Substitutions in a nanobody designed against the flagellar export chaperone FliS

The target, bacterial FliS, has the sequence: MKVAPNFSTYRVMDAACSTPQLVLMLCDGAIRYTREAADHMHHNRWTEKGQAIESAIECIGELRKTLNLSESSEIVRQLDNTYSFLSTKLTIGNAKRDISQLHQVADALAQIRTGWAELFERLKAQGALPTAEFAALAR

The starting binder, a nanobody, has the sequence: EVQLVESGGGLVQAGGSLGLSCSASGLTLGLYFVGWYRQAPGKQREFVARINIDDETKYADTVKGRFTISRDNAKNTVYLQMNSLKPEDTAVYYCSSQGYFRPPYWGQGTLVTVSS

Computed backbone of the complex, before any changes:
Amino acid sequence: MKVAPNFSTYRVMDAACSTPQLVLMLCDGAIRYTREAADHMHHNRWTEKGQAIESAIECIGELRKTLNLSESSEIVRQLDNTYSFLSTKLTIGNAKRDISQLHQVADALAQIRTGWAELFERLKAQGALPTAEFAALAR
Amino acid sequence: EVQLVESGGGLVQAGGSLGLSCSASGLTLGLYFVGWYRQAPGKQREFVARINIDDETKYADTVKGRFTISRDNAKNTVYLQMNSLKPEDTAVYYCSSQGYFRPPYWGQGTLVTVSS
């Protein structure tokens, strides 16, 4: 029985329904907007903070849409749960004006981005991520 | 440099309790799946318990109801409270920390011996 993620069973089709570039761009957006919100909160820029939080939550929502839940492994379902948890933590951190919680969310997203990037590089190296095939599937 | 250090192992009599801890340097445990695994002599390493990034926990059937995993993010430490210990719980216990789609980091292990 597998209780930890197993990288040998994942292909782009198995984990995500979107191109690697889109997934990584969404991660980068979510991270940037979360850190911008923390900066705005620190400097009492409440309108800008709210806009940044909304943008971060939107990026996380789009990340959830990139997940292939129809053939989902335990790790894909757990990642969807993590994205939902991070959105909730952003909402709570924003309401409480808790800068530390915002940084925790950004750090978690950065770790997830690293995982996606490493997965995509491994799949590319294994020939499981041909550019033409991947682009066609991601449309 | 990432290091995971288990502590709290030792000799305990059957029916007793023991608390293990896993401390990390070089990473923030709250951002990872953190699990406990054990390996008895001559056996394969087996899953014991896991705490997920969203704090959901999971346990092997053989320890459910007796063991409890918990996390203290302020101390960057994960715990395994082991109650009602049995001789078959004798093993080296390993802490594991894993991010999505990445191989896990492992500690060096702490020996738990349960005597009858």
């Amino acid at each position: 029985m597998k209780v930890a993620p197993n990288f040998s069973t994942y292909r782009v089709m198995d984990a995500a329904c979107s191109t690697p570039q889109l997934v990584l761009m969404l991660c980068d957006g979510a991270i940037r907007y979360t850190r911008e919100a923390a900066d705005h909160m620190h400097h009492n820029r409440w309108t800008e903070k709210g806009q940044a939080i909304e943008s971060a939550i939107e990026c996380i929502g789009e990340l959830r849409k990139t997940l292939n839940l129809s053939e989902s492994s335990e790790i894909v379902r757990q990642l969807d749960n993590t994205y939902s948890f991070l959105s909730t933590k952003l909402t709570i951190g924003n309401a409480k004006r808790d800068i530390s919680q915002l940084h925790q969310v950004a750090d978690a997203l950065a770790q997830i981005r690293t995982g996606w990037a490493e997965l995509f590089e491994r799949l590319k190296a294994q020939g499981a991520l041909p550019t033409a095939e991947f682009a066609a599937l991601a449309r | 440099e990432v290091q995971l250090v288990e502590s709290g192992g030792g000799l305990v009599q059957a029916g007793g309790s023991l608390g293990l801890s896993c401390s990390a340097s070089g990473l923030t445990l709250g951002l990872y799946f953190v699990g406990w695994y054990r390996q008895a002599p001559g056996k394969q390493r087996e899953f014991v318990a896991r705490i997920n990034i969203d704090d959901e926990t999971k346990y092997a059937d053989t320890v459910k109801g007796r063991f409890t995993i918990s996390r203290d993010n302020a101390k960057n430490t994960v715990y395994l409270q082991m109650n009602s210990l049995k001789p078959e719980d004798t093993a080296v216990y390993y802490c594991s920390s894993q991010g999505y789609f990445r191989p896990p980091y492992w500690g060096q292990g702490t020996l738990v011996t349960v005597s009858s």

The site lies on target helices, mainly from E74 to F85 and from D107 to R122. In the starting model, binder CDR3 residues Y100 and F101 reach a largely hydrophobic patch between these stretches, with R102 beside target E118. CDR1 meets target Q111 and Q78, and CDR2 runs from target E74 to F85. Numbering is sequential along each chain and follows no antibody scheme.

All structures and binding effects described here are computed, and none has been measured. Each mutant is made from the running best, initially the starting binder, and is compared with it.

As a result of F33E + P103Y, predicted affinity falls sharply. Binder F33 in CDR1 packs against target Q78, whereas P103 in CDR3 has no steady contact. The mutant cannot be placed reliably on the target. Exchanging a packing ring for a charge may be costly, but so may losing a proline that constrains CDR3.

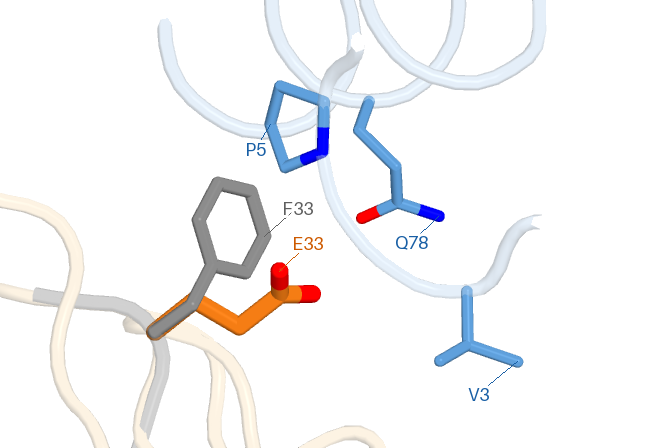
F33E near target V3, P5 and Q78, with the mutant laid onto the earlier pose, the old side chain gray, the new one orange and target residues blue. These views use one predicted model apiece and draw its polar contacts as dashes; the text follows the consensus of the predictions, so the two can differ.

Binding is modelled for F33T + F101L, which hurts it severely. Binder F101 lies against target A15, I75, L79, G115, W116 and L119, and its backbone hydrogen-bonds to target R122. No dependable binding mode emerges. Leucine remains hydrophobic but may fill this broad pocket poorly, while threonine removes the ring that meets target Q78.

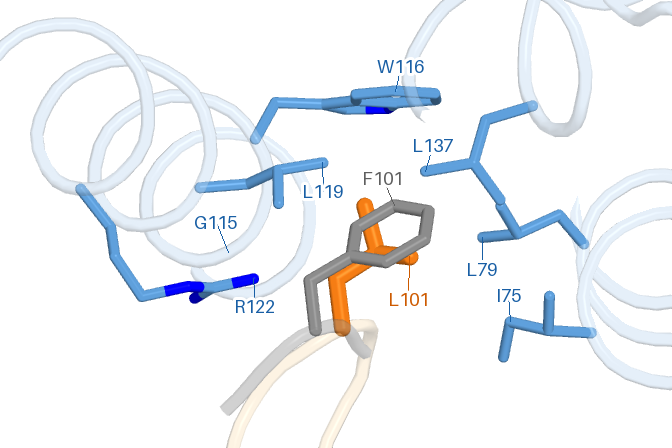
F101L among target I75, L79, G115, W116, L119 and R122.

Once E56Q + Q98P + Y100F is made, the binder is predicted to grip far more loosely than the running best. Binder Y100 packs on target I75, Q78, L79, T82 and I112, hydrogen-bonding to T82 and the backbone of Q78 and L79. Here F100 retains only the packing on Q78, L79 and T82. The binder shifts, and its L31 and Y32 lose hold of target D107 and Q111, respectively. Positions 56 and 98 scarcely touch the target to begin with, but proline at 98 may distort CDR3.

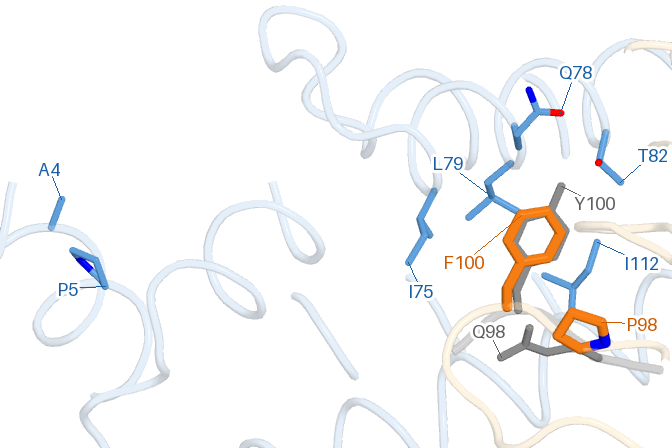
Y100F and Q98P with target A4, P5, I75, Q78, L79, T82 and I112.

Relative to the running best, F33K + R50L + N52K greatly weakens the predicted association. The binder gives up the F33 ring and the N52 amide, which respectively pack on and hydrogen-bond to target Q78, together with the R50 side chain that forms a salt bridge to target E74. The mutant's placement is uncertain, and the loss cannot be assigned to any one substitution.

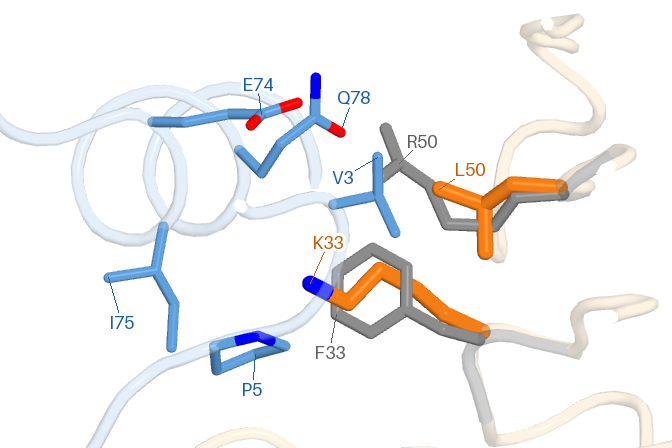
F33K and R50L near target E74, I75 and Q78, with the mutant laid onto the earlier pose.

If L31D + E56N + Y100F is introduced, the computed verdict is improvement, and this mutant becomes the running best. F100 now keeps all the tyrosine's packing, including target I75 and I112, so the hydrogen bonds appear dispensable in this largely nonpolar pocket. The earlier loss with Y100F therefore probably depends on its companions. Binder D31 keeps the contacts of L31 with target A108 and Q111 but leaves D107, and N56 has no steady partner. These contacts do not explain the gain.

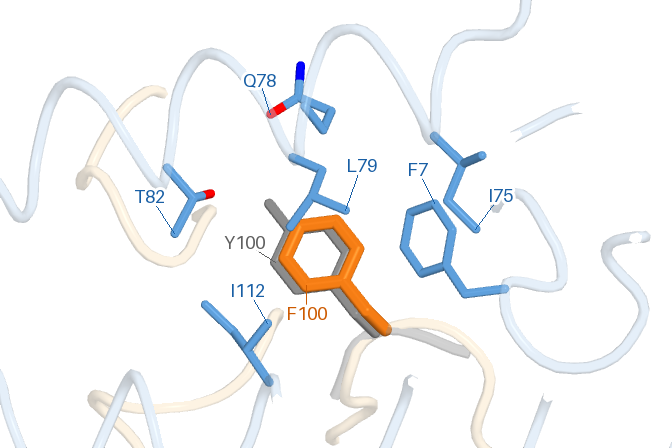
Y100F among target F7, I75, Q78, L79, T82 and I112.

As a result of I53F + D54P, computed affinity drops steeply. In CDR2 of the running best, I53 packs on target T82 and D54 on target F85, while the mutant yields no trustworthy complex. A bulkier residue beside a rigid proline may be difficult for this turn to accommodate.

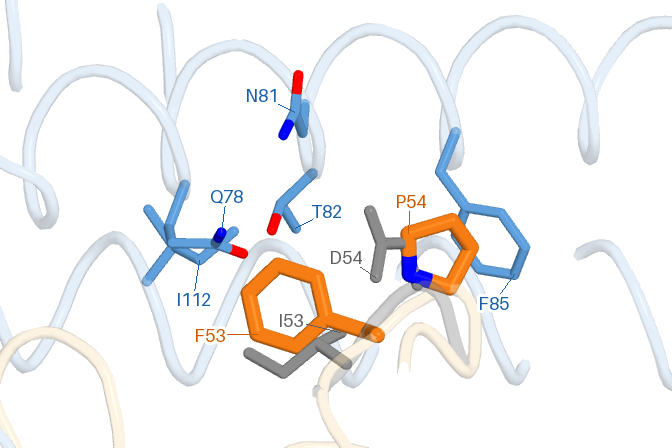
D54P and I53F near target Q78, N81, T82 and F85, with the mutant laid onto the earlier pose.

Binding is evaluated for G30S + D54P, which is predicted to hurt it badly. Binder D54 again gives way to proline beside target F85, and the resulting model is too uncertain to interpret. G30 in CDR1 has no steady target contact, so any cost of serine may lie in restricting the backbone.

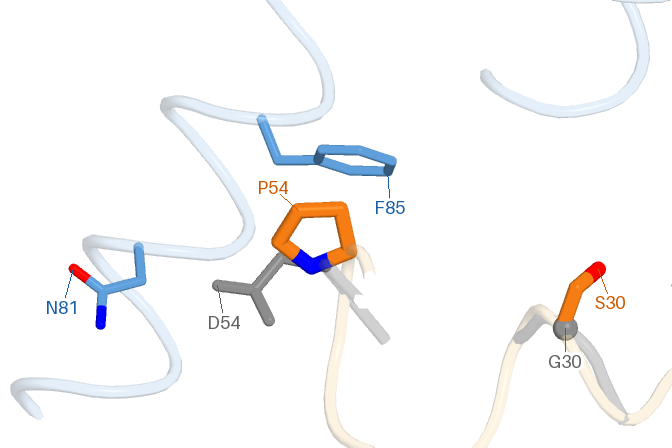
D54P and G30S with target N81 and F85, the mutant laid onto the earlier pose.

Once D54P + P103E is made, the binder is expected to hold the target more loosely than the running best. Binder P54 packs on target F85, as the aspartate does. Where P103 only grazes target S8, E103 packs on it and forms a hydrogen bond, and binder N52 gains packing on target Q78. The added contacts leave the decline unexplained, although the loops may pay a conformational price.

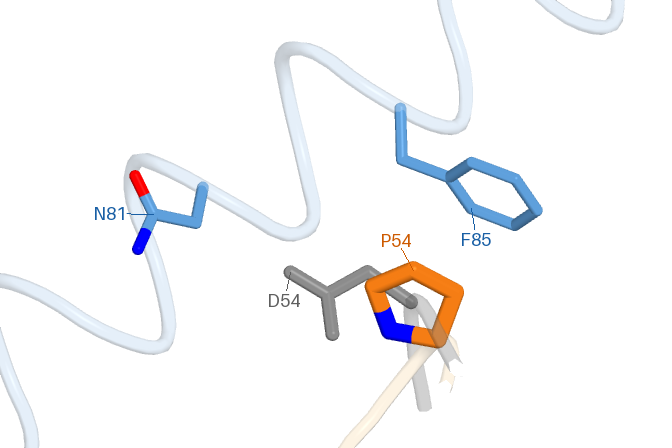
D54P beside target N81 and F85.

Relative to the running best, F101V + P103V markedly weakens the modelled association. In the running best, binder F101 occupies its hydrophobic pocket and also packs on target Y10, with a backbone hydrogen bond to target F7. The mutant finds no convincing position. Valine is probably too short to replace the ring, though the accompanying loss of P103 prevents a firm attribution.

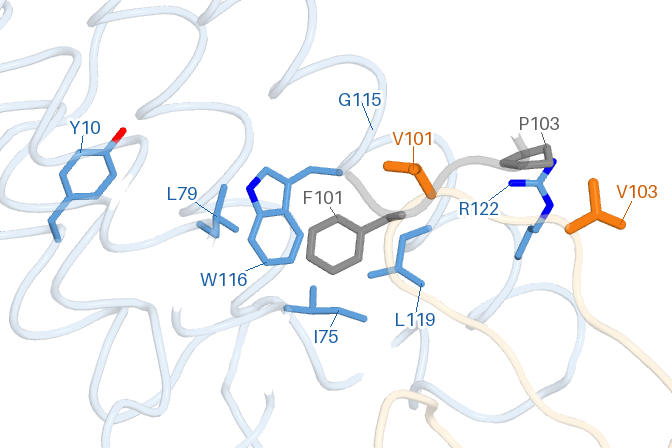
F101V and P103V with target Y10, I75, L79, G115, W116, L119 and R122.

If D54P + D55G is introduced, the predicted verdict is a large improvement, and both substitutions are carried forward. Binder D55 only brushes target F85, and G55 has no steady contact, yet the binder settles into a new position. P54 packs on target N81 as well as F85, I53 gains F85, and N56 hydrogen-bonds to N81. Since D54P fares poorly with its other partners, glycine plausibly lets the turn accommodate proline. Removing two carboxylates near an aromatic ring may also help, and D55G is not tested alone.

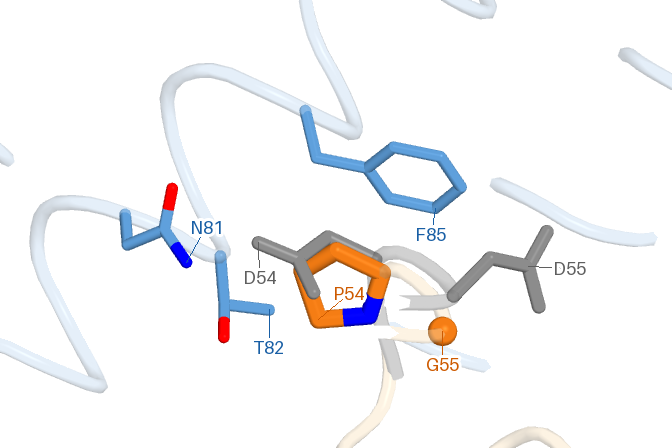
D54P and D55G beside target N81, T82 and F85.

As a result of P54S + Q98N + F100Y, predicted affinity decreases greatly, and the mutant has no well-defined pose. Serine removes the binder's proline ring from target N81 and F85, while Q98 has no steady contact to lose. Tyrosine at 100 fits in the starting binder, which casts suspicion on P54S, although the repositioned binder might tolerate the hydroxyl less well.

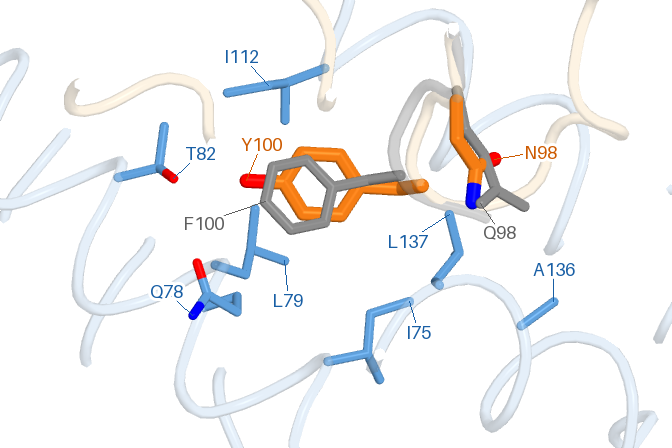
F100Y and Q98N near target I75, Q78, L79, T82 and I112, with the mutant laid onto the earlier pose.

Binding is computed for Y32N + G99L + F100V, which impairs it heavily. Binder Y32 packs on and hydrogen-bonds to target Q111, and F100 fills the pocket around target L79. Both rings give way to smaller groups, while leucine at the noncontacting G99 may crowd CDR3. The mutant's contacts cannot be assigned with confidence.

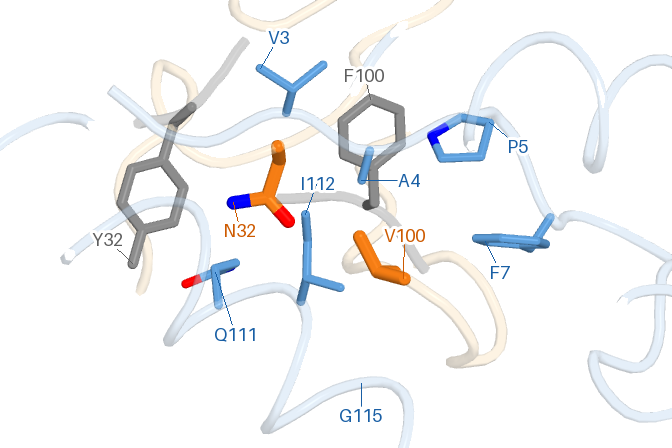
F100V and Y32N with target V3, A4, P5, F7, Q111, I112 and G115.

Once Y32W + G99E + F100P is made, the modelled grip is far looser than that of the running best, and no credible arrangement is found. Tryptophan keeps an aromatic ring at binder position 32, but proline is unlikely to span the pocket from target I75 to I112. Replacing glycine and adding proline at adjacent positions may also deform CDR3.

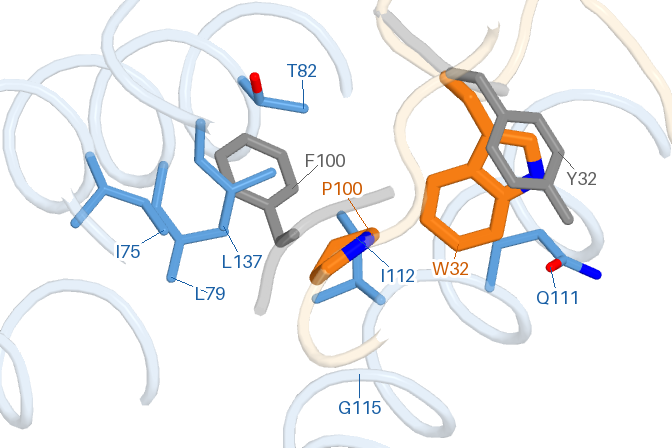
F100P and Y32W near target I75, L79, T82, Q111 and I112, with the mutant laid onto the earlier pose.

Relative to the running best, Y32M + N56G weakens the predicted association. Binder M32 hardly reaches target Q111, where tyrosine offers both packing and a hydrogen bond, and G56 loses the asparagine's hydrogen bond to target N81. The binder shifts, consistent with these polar contacts helping to position it on the two sides of the site.

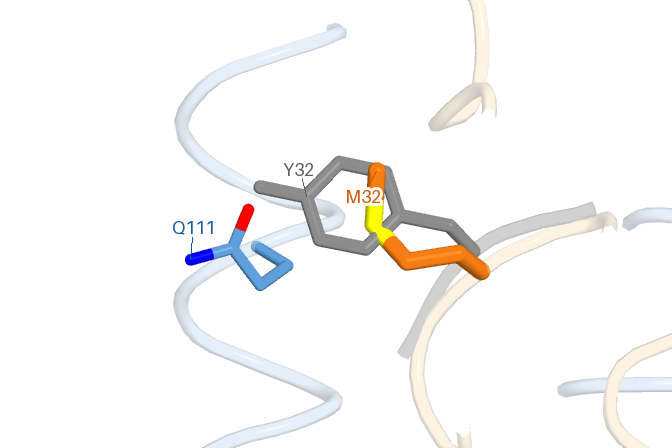
Y32M beside target Q111.

If D31R + R50I + P54V is introduced, the computed verdict is severe impairment, with the binding geometry left unresolved. Arginine reverses the charge and adds bulk where binder D31 packs on target A108 and Q111. Valine may fail to preserve the turn that holds P54 against target N81 and F85. Binder R50 by now only skims target E74 and Q78, so little direct contact is at stake there.

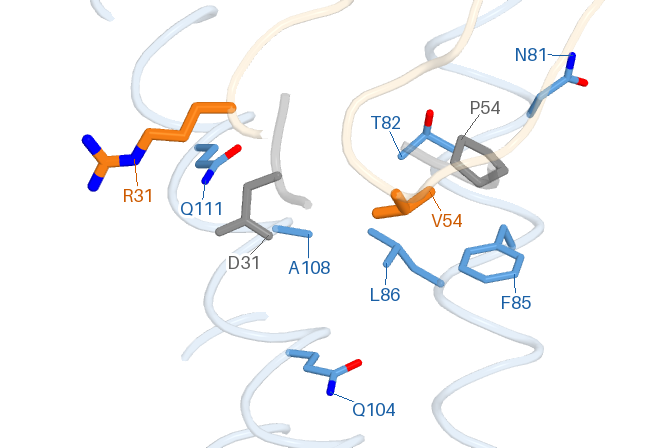
P54V and D31R with target N81, T82, F85, Q104, A108 and Q111.

As a result of D31G + R50G + F100V, predicted affinity declines substantially. Binder V100 retains only target L79 from the ring's packing partners, and G50 has no steady contact. The binder moves, bringing its T28 to target D107 and F33 to target A4, while the backbones of G31 and V100 hydrogen-bond to target Q111. These gains apparently cannot offset the underfilled pocket, the lost hold of F33 and N52 on target Q78, and the broken hydrogen bond from Y32 to Q111.

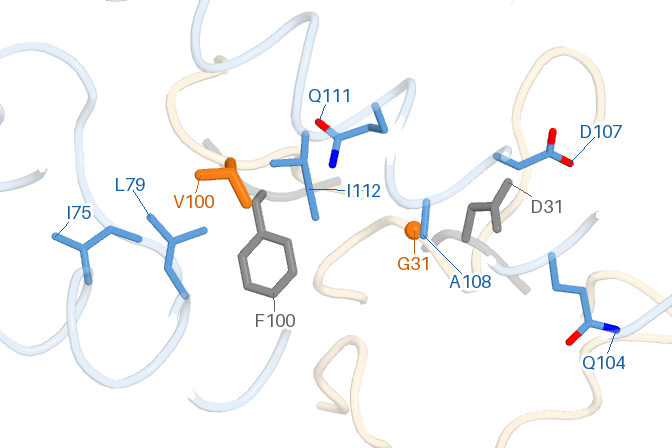
F100V and D31G with target I75, L79, D107, A108, Q111 and I112.

The best design overall carries L31D + D54P + D55G + E56N + Y100F. It has a confidently modelled interface and is predicted to bind far better than the starting binder.

Its sequence is: EVQLVESGGGLVQAGGSLGLSCSASGLTLGDYFVGWYRQAPGKQREFVARINIPGNTKYADTVKGRFTISRDNAKNTVYLQMNSLKPEDTAVYYCSSQGFFRPPYWGQGTLVTVSS

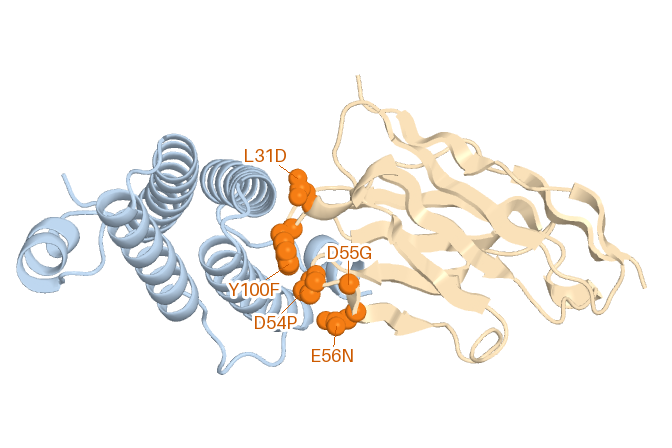
The final complex, with the target pale blue, the binder pale orange and the side chains that differ from the start as orange spheres.

Against this target, the predictions favor two aromatic side chains in CDR3. Binder F100 covers target I75, Q78, L79, T82 and I112 and needs no hydroxyl, while F101 meets target I75, L79, G115, W116, L119 and F134. Beside them, binder R102 forms a salt bridge with target E118 and a hydrogen bond with Q111, although it is never varied. In CDR2, the favored arrangement places nonpolar I53 and P54 against target F85, followed by glycine at 55.

Around this core, the models favor a hydrogen-bonding ring, Y32, at target Q111, a ring and an amide, F33 and N52, at target Q78, and another amide, N56, at target N81. The starting salt bridges to target E74 are not a steady part of the final interface. Because substitutions always come in groups, these preferences remain inferences. The predictions argue against smaller side chains at binder positions 100 and 101, charge at 33, proline at 54 without the neighboring glycine, and changes to Q98, G99 or P103, which touch the target little but may shape CDR3.